# A minibinder against dihydrofolate reductase

The starting design was a 77-residue minibinder of four helices, modelled with its third helix lying against the target, dihydrofolate reductase. Nothing was measured in a lab: the structures and the effect of every change came from computational prediction.

Target sequence: MSIKLICAISKNNVIGNENKLPWNISEDLKRFKELTSNNWIVMGRKTFDSIGRPLPNRKNIVLSKNKNLKIDSVEVFNSPKDVIDSYKNNSEQKDLYVIGGTYIYELFFEYCEYLYITYVDKEYLGDAFFPKVDWNKWKLISEDSRYDDKEEVNFYFRDYERI

Starting binder sequence: NKAIIKALEIALSYAKKHGHSKKVIDELESLLEQVKSGDEESDKYLIDKARSASFNVFRYDGVDDELEEKYIDLLDQ

The two are predicted to dock like this:
Amino acid sequence: MSIKLICAISKNNVIGNENKLPWNISEDLKRFKELTSNNWIVMGRKTFDSIGRPLPNRKNIVLSKNKNLKIDSVEVFNSPKDVIDSYKNNSEQKDLYVIGGTYIYELFFEYCEYLYITYVDKEYLGDAFFPKVDWNKWKLISEDSRYDDKEEVNFYFRDYERI
Amino acid sequence: NKAIIKALEIALSYAKKHGHSKKVIDELESLLEQVKSGDEESDKYLIDKARSASFNVFRYDGVDDELEEKYIDLLDQ
């Protein structure tokens, strides 16, 4: 049972453009589903609106400062601490995945024990970026190299553990 | 343009079937209308936006792997 972050990041540190992924890498989608299924996920309102529905087979959590926000089949919290407290009390040994966007990554980063990063080795146009990371505090524990024919790009699944 | 129109139609059908929000469905319908009304060589920005929006429907939960693969193959054209 741990708090984890999952994100795909381009060579130029882009994680999104207009609340959507700038690339089409189906193997990354499959990895995301495999890792997050049967676990908790936390996201910002803009990420939830972009997805457009609660993701099945996962406990969906939205963090929003709008205290009146209610979403069917989604638990809404107003602070990162409330999410963490609920997770620790109710998760039944499941993991919590932080799935974005930029501000949500920033708010939860200090609680994360593992980072599951897809590094996309190409520059993309984008308007959302991954927060700065002090990589000296993270140990690379796994790296798996892939190639995507459609995007014509090398990409890497890099798993990190907090030192 | 014909490949992206078909990809948008597949994504729109999928979104309706799986209960995606009105906002997502409206965005897809608007993009479909814009791509259909443009010249055969639509604005690269519009085409890129349409590709991203249609792919986003399958983001985070490729529930139907065969449909996702067919959809991705169409975008390769």

On helix 3, the binder's F55 packed against target W23, N24, I25 and L29, and its Y60 against target F32, I51 and L55. Between them, binder N56 hydrogen-bonded to target S50, while binder R59 lay along target K20, L21 and L29. The binder's first loop met target G52 and R53. Salt bridges joined binder E27 to target K20, and binder D61 to target R53 and R58. All replacements below were made in the binder.

## Round 1: S21A and E68R

With S21A and E68R, the design scored below the start. Binder S21, in the first loop, had rested on target G52 with a hydrogen bond between their backbones, while E68 on helix 4 only grazed target S26. The variant could not be placed reliably. Alanine can make the same backbone bond, so the old contacts offered no clear explanation.

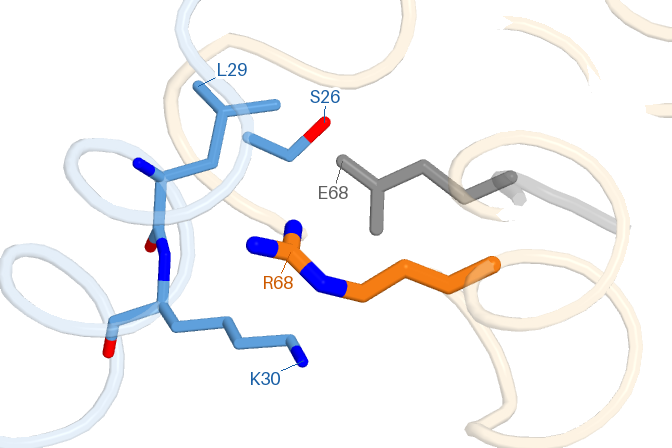
E68R near target S26, L29 and K30, with the old side chain gray, the new one orange and target residues blue. Only one of the repeated predictions is pictured each time, with dashes for its possible hydrogen bonds; the text counts only contacts that most of the models share.

## Round 2: V24L and Y60M

The modelled interface deteriorated with V24L and Y60M, and the binder's position became uncertain. Binder V24 on helix 2 had lightly brushed target D49 through G52. Binder Y60 had covered the hydrophobic patch of target F32, I51 and L55, where a flexible methionine may have been a poor substitute for a flat ring.

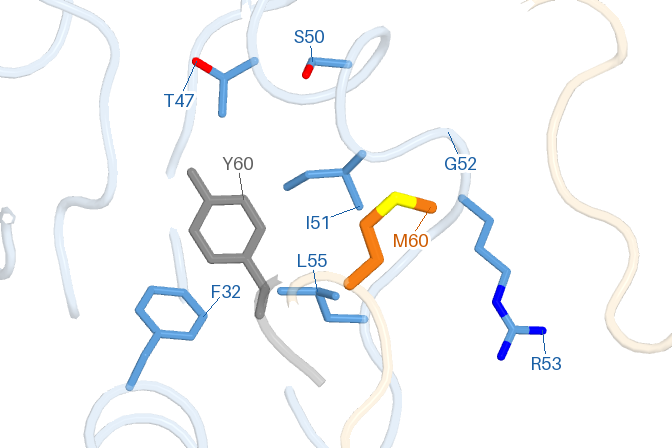
Y60M with target F32, I51, L55 and nearby residues.

## Round 3: H20R and K49Y

H20R and K49Y together scored below the starting design. Binder H20 in the first loop had packed on target R53, and K49 on helix 3 had scarcely reached target E18. No dependable pose emerged. Charge offered a possible reason, since the pair put a positive group beside an arginine and removed one near a glutamate.

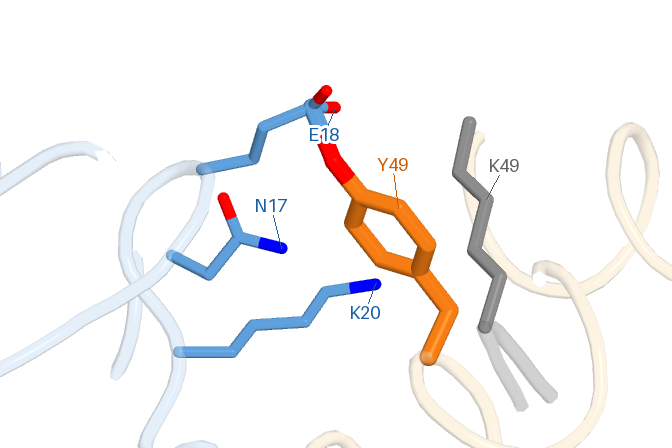
K49Y beside target N17, E18 and K20.

## Round 4: Y14E and V63D

The Y14E and V63D variant also scored below the start. Binder Y14 on helix 1 had only skimmed target R53, and V63, in the loop after helix 3, had no consistent partner on the target. These marginal contacts did not explain why adding the acids left the complex without a trustworthy model.

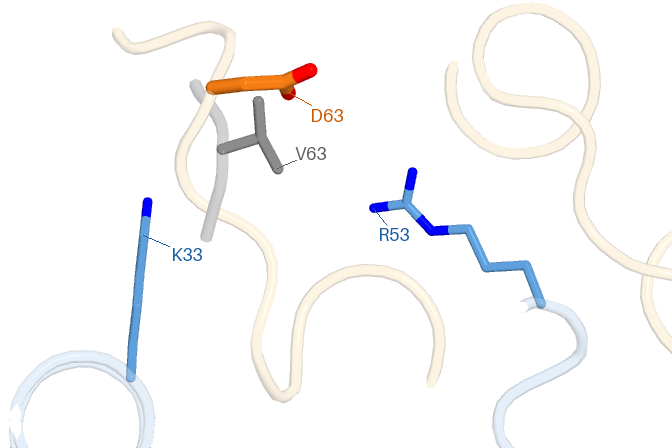
V63D near target K33 and R53, with the variant laid onto the earlier design's pose.

## Round 5: V24P, F55V and E68D

Combining V24P, F55V and E68D made the modelled interface deteriorate. Binder V24 and E68 had been peripheral, but F55 had spread across target W23 through I25 and L29. Valine has much less reach, and proline could have disturbed helix 2. Either might account for the uncertain placement that followed.

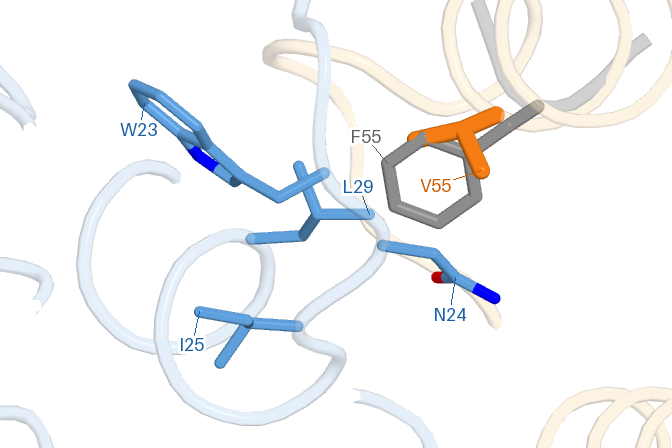
F55V against target W23, N24, I25 and L29.

## Round 6: S21Q, V24I and E27R

S21Q, V24I and E27R scored below the starting design, which remained the running best. The first two added bulk where the binder approached target G52. The third, on helix 2, turned the salt-bridge partner of target K20 into a like charge. Crowding and repulsion were both plausible, but there was no reliable pose in which to check them.

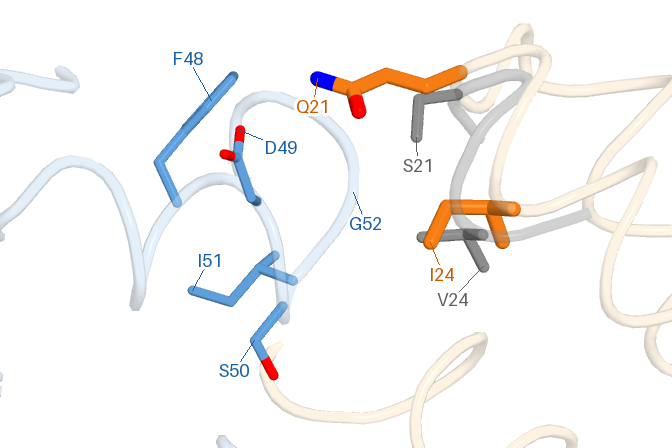
S21Q and V24I beside target F48 through G52.

## Round 7: S13T and K49R

The modelled interface improved greatly with S13T and K49R, and both were carried forward in the new running best. Like the serine before it, binder T13 on helix 1 made no lasting target contact. Binder R49 kept the positive charge and, like the lysine, only grazed target E18.

The differences lay elsewhere. The backbones of binder H18 and R51 gained hydrogen bonds to target R53 and N24, respectively, and binder S52 packed on target K20. Binder R59 lost its bond to the backbone of target N19, now pairing with target D28 and touching F32. Binder D61 lost its bridge to target R58, and binder I72 sat on target L29 and K30 instead of K150. The binder may have settled slightly differently, but neither replacement's own contacts explained the gain.

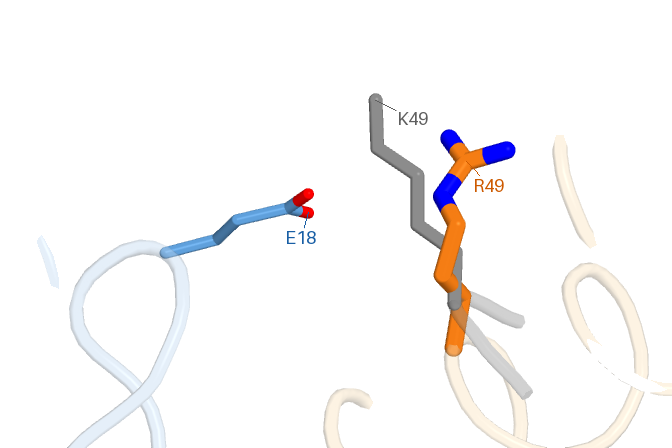
K49R beside target E18.

## Round 8: F55V and F58Y

F55V with F58Y scored far below the new running best. Binder F55 had packed on target L21, W23, N24, I25 and L29, whereas valine reached only N24. Binder position 58, also on helix 3, just brushed target L29 with either ring. Binder R59 returned from target D28 to N19 and binder D61 regained target R58, while the new contacts of binder R51 and S52 disappeared. Lost aromatic packing was the likeliest cause, consistent with round 5.

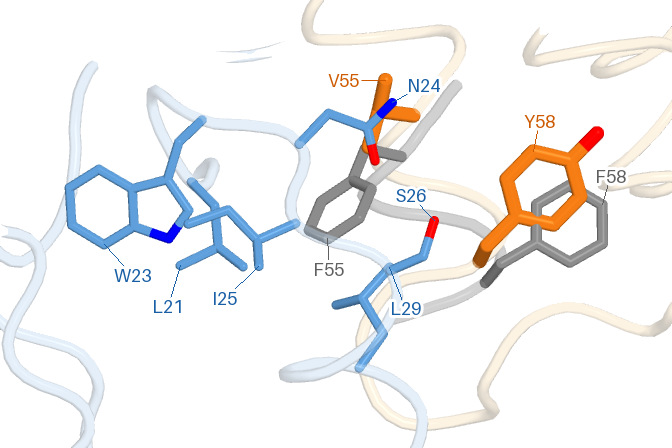
F55V and F58Y with target L21, W23 through S26, and L29.

## Round 9: R51M, Y60M and I72V

With R51M, Y60M and I72V, the modelled interface deteriorated sharply and no pose was convincing. Binder R51 on helix 3 had bonded to target N24 through its backbone, which methionine could in principle also do. The other replacements removed the ring from target F32, I51 and L55 and shortened the helix 4 side chain resting on target L29 and K30. Both could have thinned the packing.

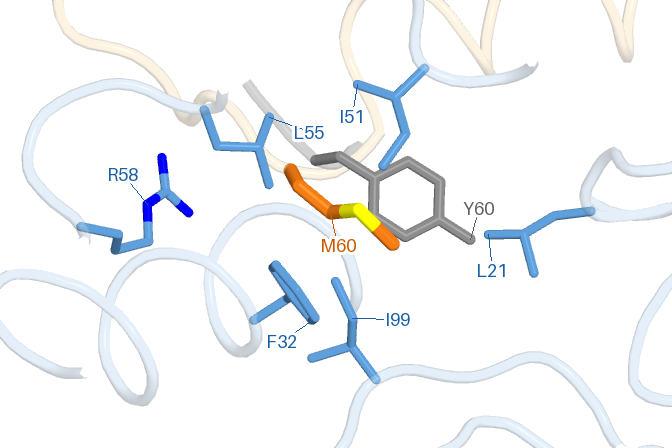
Y60M among target L21, F32, I51, L55, R58 and I99.

## Round 10: R49K and I72Y

The pair R49K and I72Y scored far below the running best and left the binding position unresolved. Lysine returned to the binder position near target E18, while a bulky ring replaced the isoleucine against target L29 and K30. Crowding there was possible, so this round did not establish that binder R49 had driven the earlier gain.

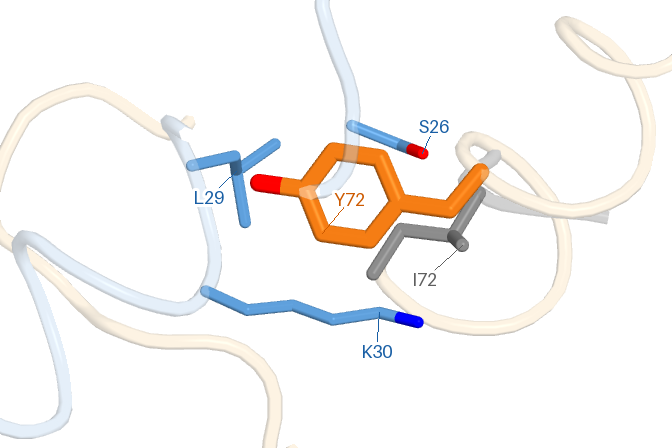
I72Y near target S26, L29 and K30, with the variant laid onto the earlier design's pose.

## Round 11: E27Q, A53L and N56P

A large deterioration of the modelled interface followed E27Q, A53L and N56P. All three binder positions had contacted target K20, and N56 had also bonded to the side chain and backbone of target S50. The replacements removed a charge, enlarged a small packing residue and put proline inside helix 3. Any of these might explain the lack of a reliable pose.

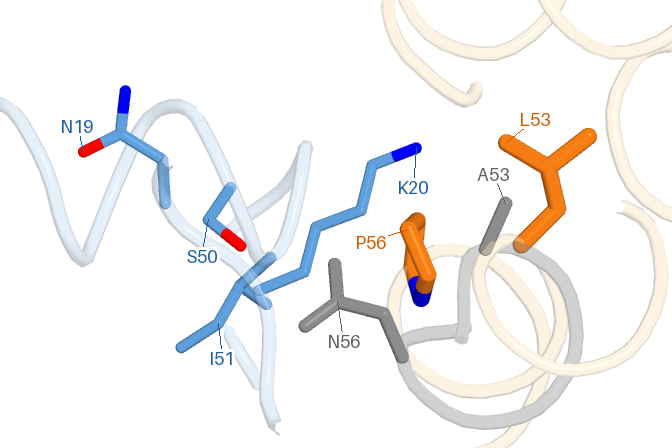
N56P and A53L beside target N19, K20, S50 and I51.

## Round 12: R51N, N56D and R59I

The variant carrying R51N, N56D and R59I scored far below the running best, with no secure placement. Binder R51 had bonded to target N24 through its backbone. Aspartate at binder position 56 lacked the amide donor available to target S50, and isoleucine at 59 could not pair with target D28. Those polar losses were reasonable suspects.

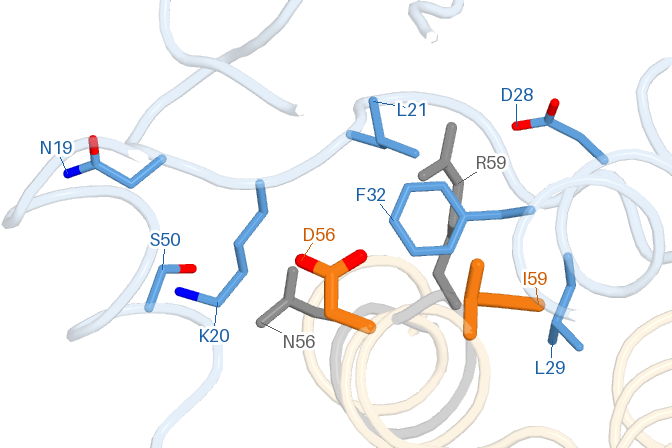
R59I and N56D with target K20, L21, D28, L29, F32 and S50, the variant laid onto the earlier design's pose.

## Round 13: R49N and Y60H

R49N and Y60H caused the modelled interface to deteriorate substantially. Binder N49 still grazed target E18. Binder H60 retained tyrosine's packing on target F32, I51 and L55 and its backbone bond to target R58. However, binder R59 lost target D28 and F32, and binder R51 lost target N24. A smaller, more polar ring may have seated the helix less well, though the charge removed at position 49 could also have mattered.

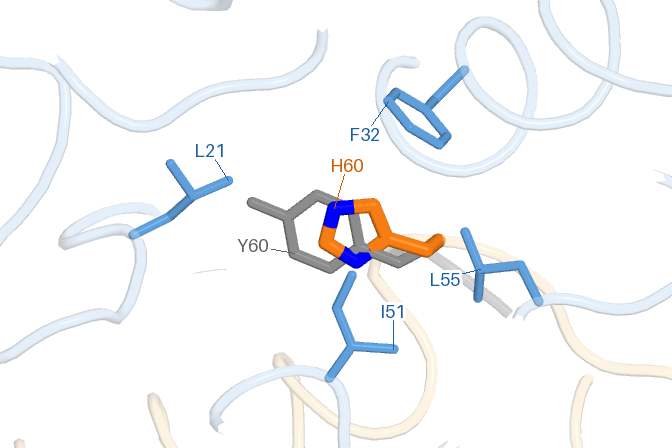
Y60H against target L21, F32, I51 and L55.

## Round 14: E27L and N56Q

Together, E27L and N56Q scored far below the running best. Leucine removed the binder's salt bridge to target K20, while glutamine kept an amide, on a longer arm, at the position facing target S50. The complex could not be modelled with confidence. Losing the acid was a plausible cause, as in rounds 6 and 11, but it was never tested alone.

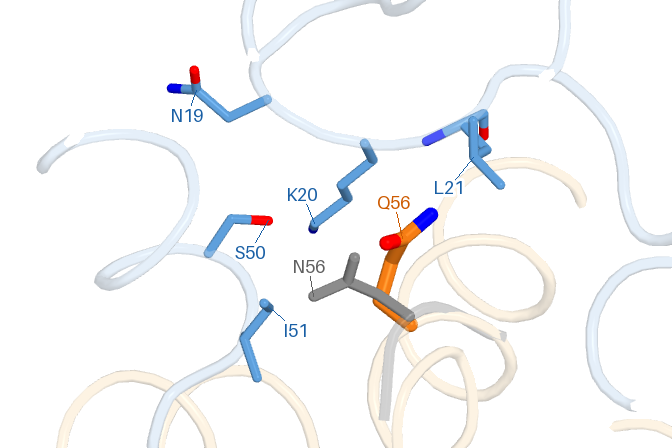
N56Q among target N19, K20, L21, S50 and I51.

## Round 15: R59K, Y60N and L75A

The modelled interface deteriorated markedly under R59K, Y60N and L75A, leaving the pose in doubt. Lysine preserved the charge facing target D28 but lacked arginine's flat end, which may have helped packing on target L21, L29 and F32. Asparagine offered little to the hydrophobic patch around target I51, and alanine shortened the helix 4 residue that had rested on target S26.

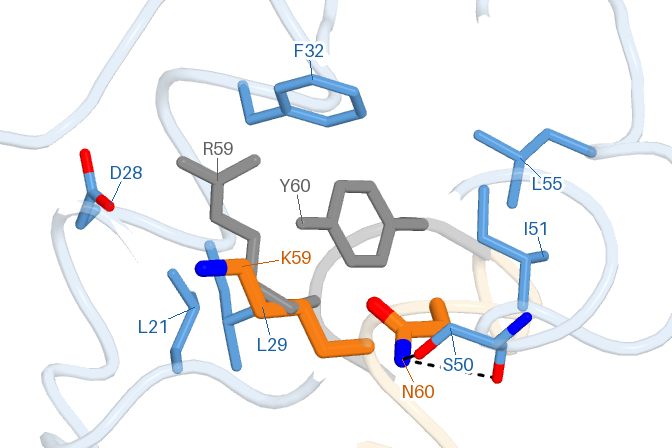
R59K and Y60N with target L21, D28, L29, F32, S50, I51 and L55.

## Round 16: R51T and R59L

R51T plus R59L scored far below the running best. Binder T51 merely brushed target N24, without the backbone bond. Binder L59 still packed on target L21 and L29 but lost F32 and the bridge to D28, and binder F55 slipped off target L21. This suggested that a short hydrophobic side chain could serve only part of the site around position 59.

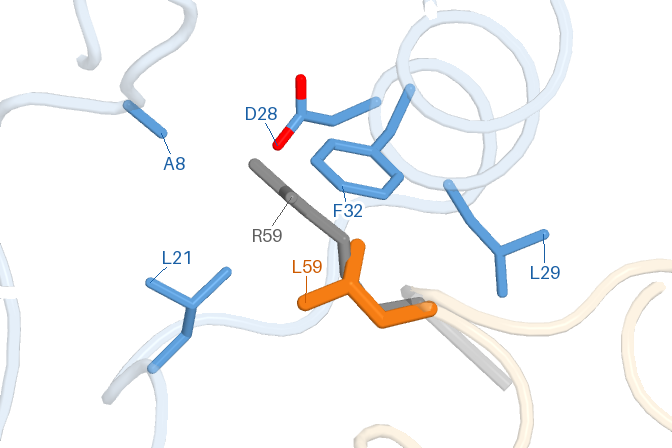
R59L with target A8, L21, D28, L29 and F32.

## Round 17: H20Y, N56Q and R59Y

H20Y, N56Q and R59Y scored above the running best, and all were kept. Binder Y20 extended histidine's packing on target R53 to I51 and G52. Binder Q56 preserved the contacts with target K20 and S50 and added a hydrogen bond to the backbone of target N19. Binder Y59 packed on target L21, D28, L29 and F32, with a hydrogen bond to D28 in place of the salt bridge.

Tyrosine apparently supplied both the flat surface and the polar tip that arginine had offered, although no replacement could be credited separately. The presence of N56Q here also showed that glutamine could be accommodated, pointing toward E27L as the trouble in round 14.

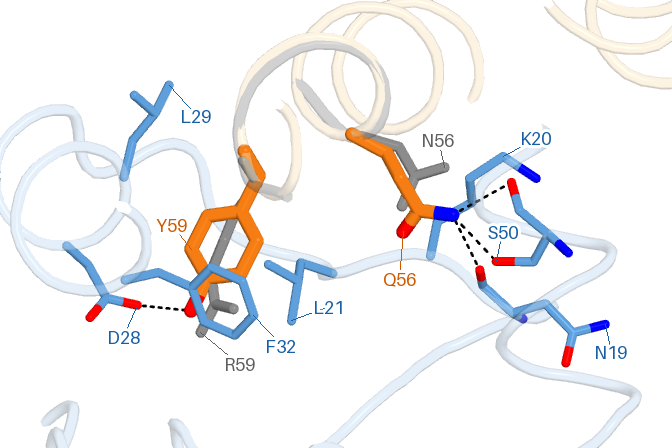
R59Y and N56Q with target N19, K20, L21, D28, L29, F32 and S50.

## The final design

The round 17 design was the best overall. It carried S13T, H20Y, K49R, N56Q and R59Y, scored far above the start and had a confidently predicted interface.

Final binder sequence: NKAIIKALEIALTYAKKHGYSKKVIDELESLLEQVKSGDEESDKYLIDRARSASFQVFYYDGVDDELEEKYIDLLDQ

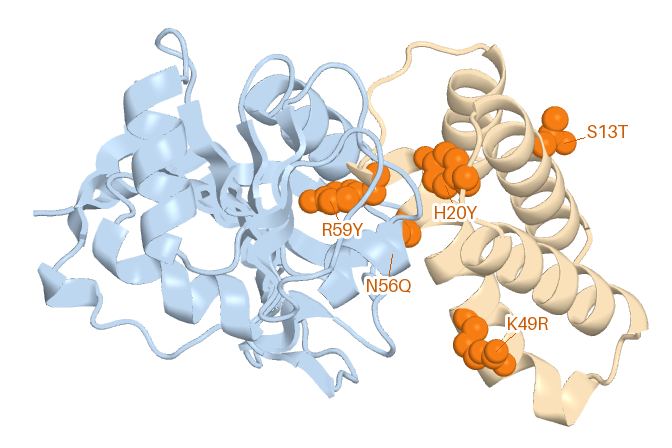
The final complex, with the target pale blue, the binder pale orange and the side chains that differ from the start as orange spheres.

## What this target wants

The predictions favored a helix presenting large, flat side chains at binder positions 55, 59 and 60. Phenylalanine at 55 covered target L21, W23 through I25 and L29, and tyrosine at 60 covered target F32, I51 and L55. Position 59 appeared to need both packing and a hydrogen-bond donor long enough to reach target D28, as tyrosine or arginine provided.

Around that core, the favored design had an amide at binder position 56 for target S50, an acid at 27 for target K20, and tyrosine at 20 beside a small serine at 21 for target I51 through R53. Binder T13 and R49 were worth keeping as a pair, though their benefit went unexplained.

The predictions argued against shrinking the rings at binder positions 55 and 60, using isoleucine, leucine or lysine at 59, removing the acid at 27, or placing proline in the helices. Variants that replaced binder R51 or I72 also fared badly. Because every round changed several residues at once, each of these preferences remained an inference.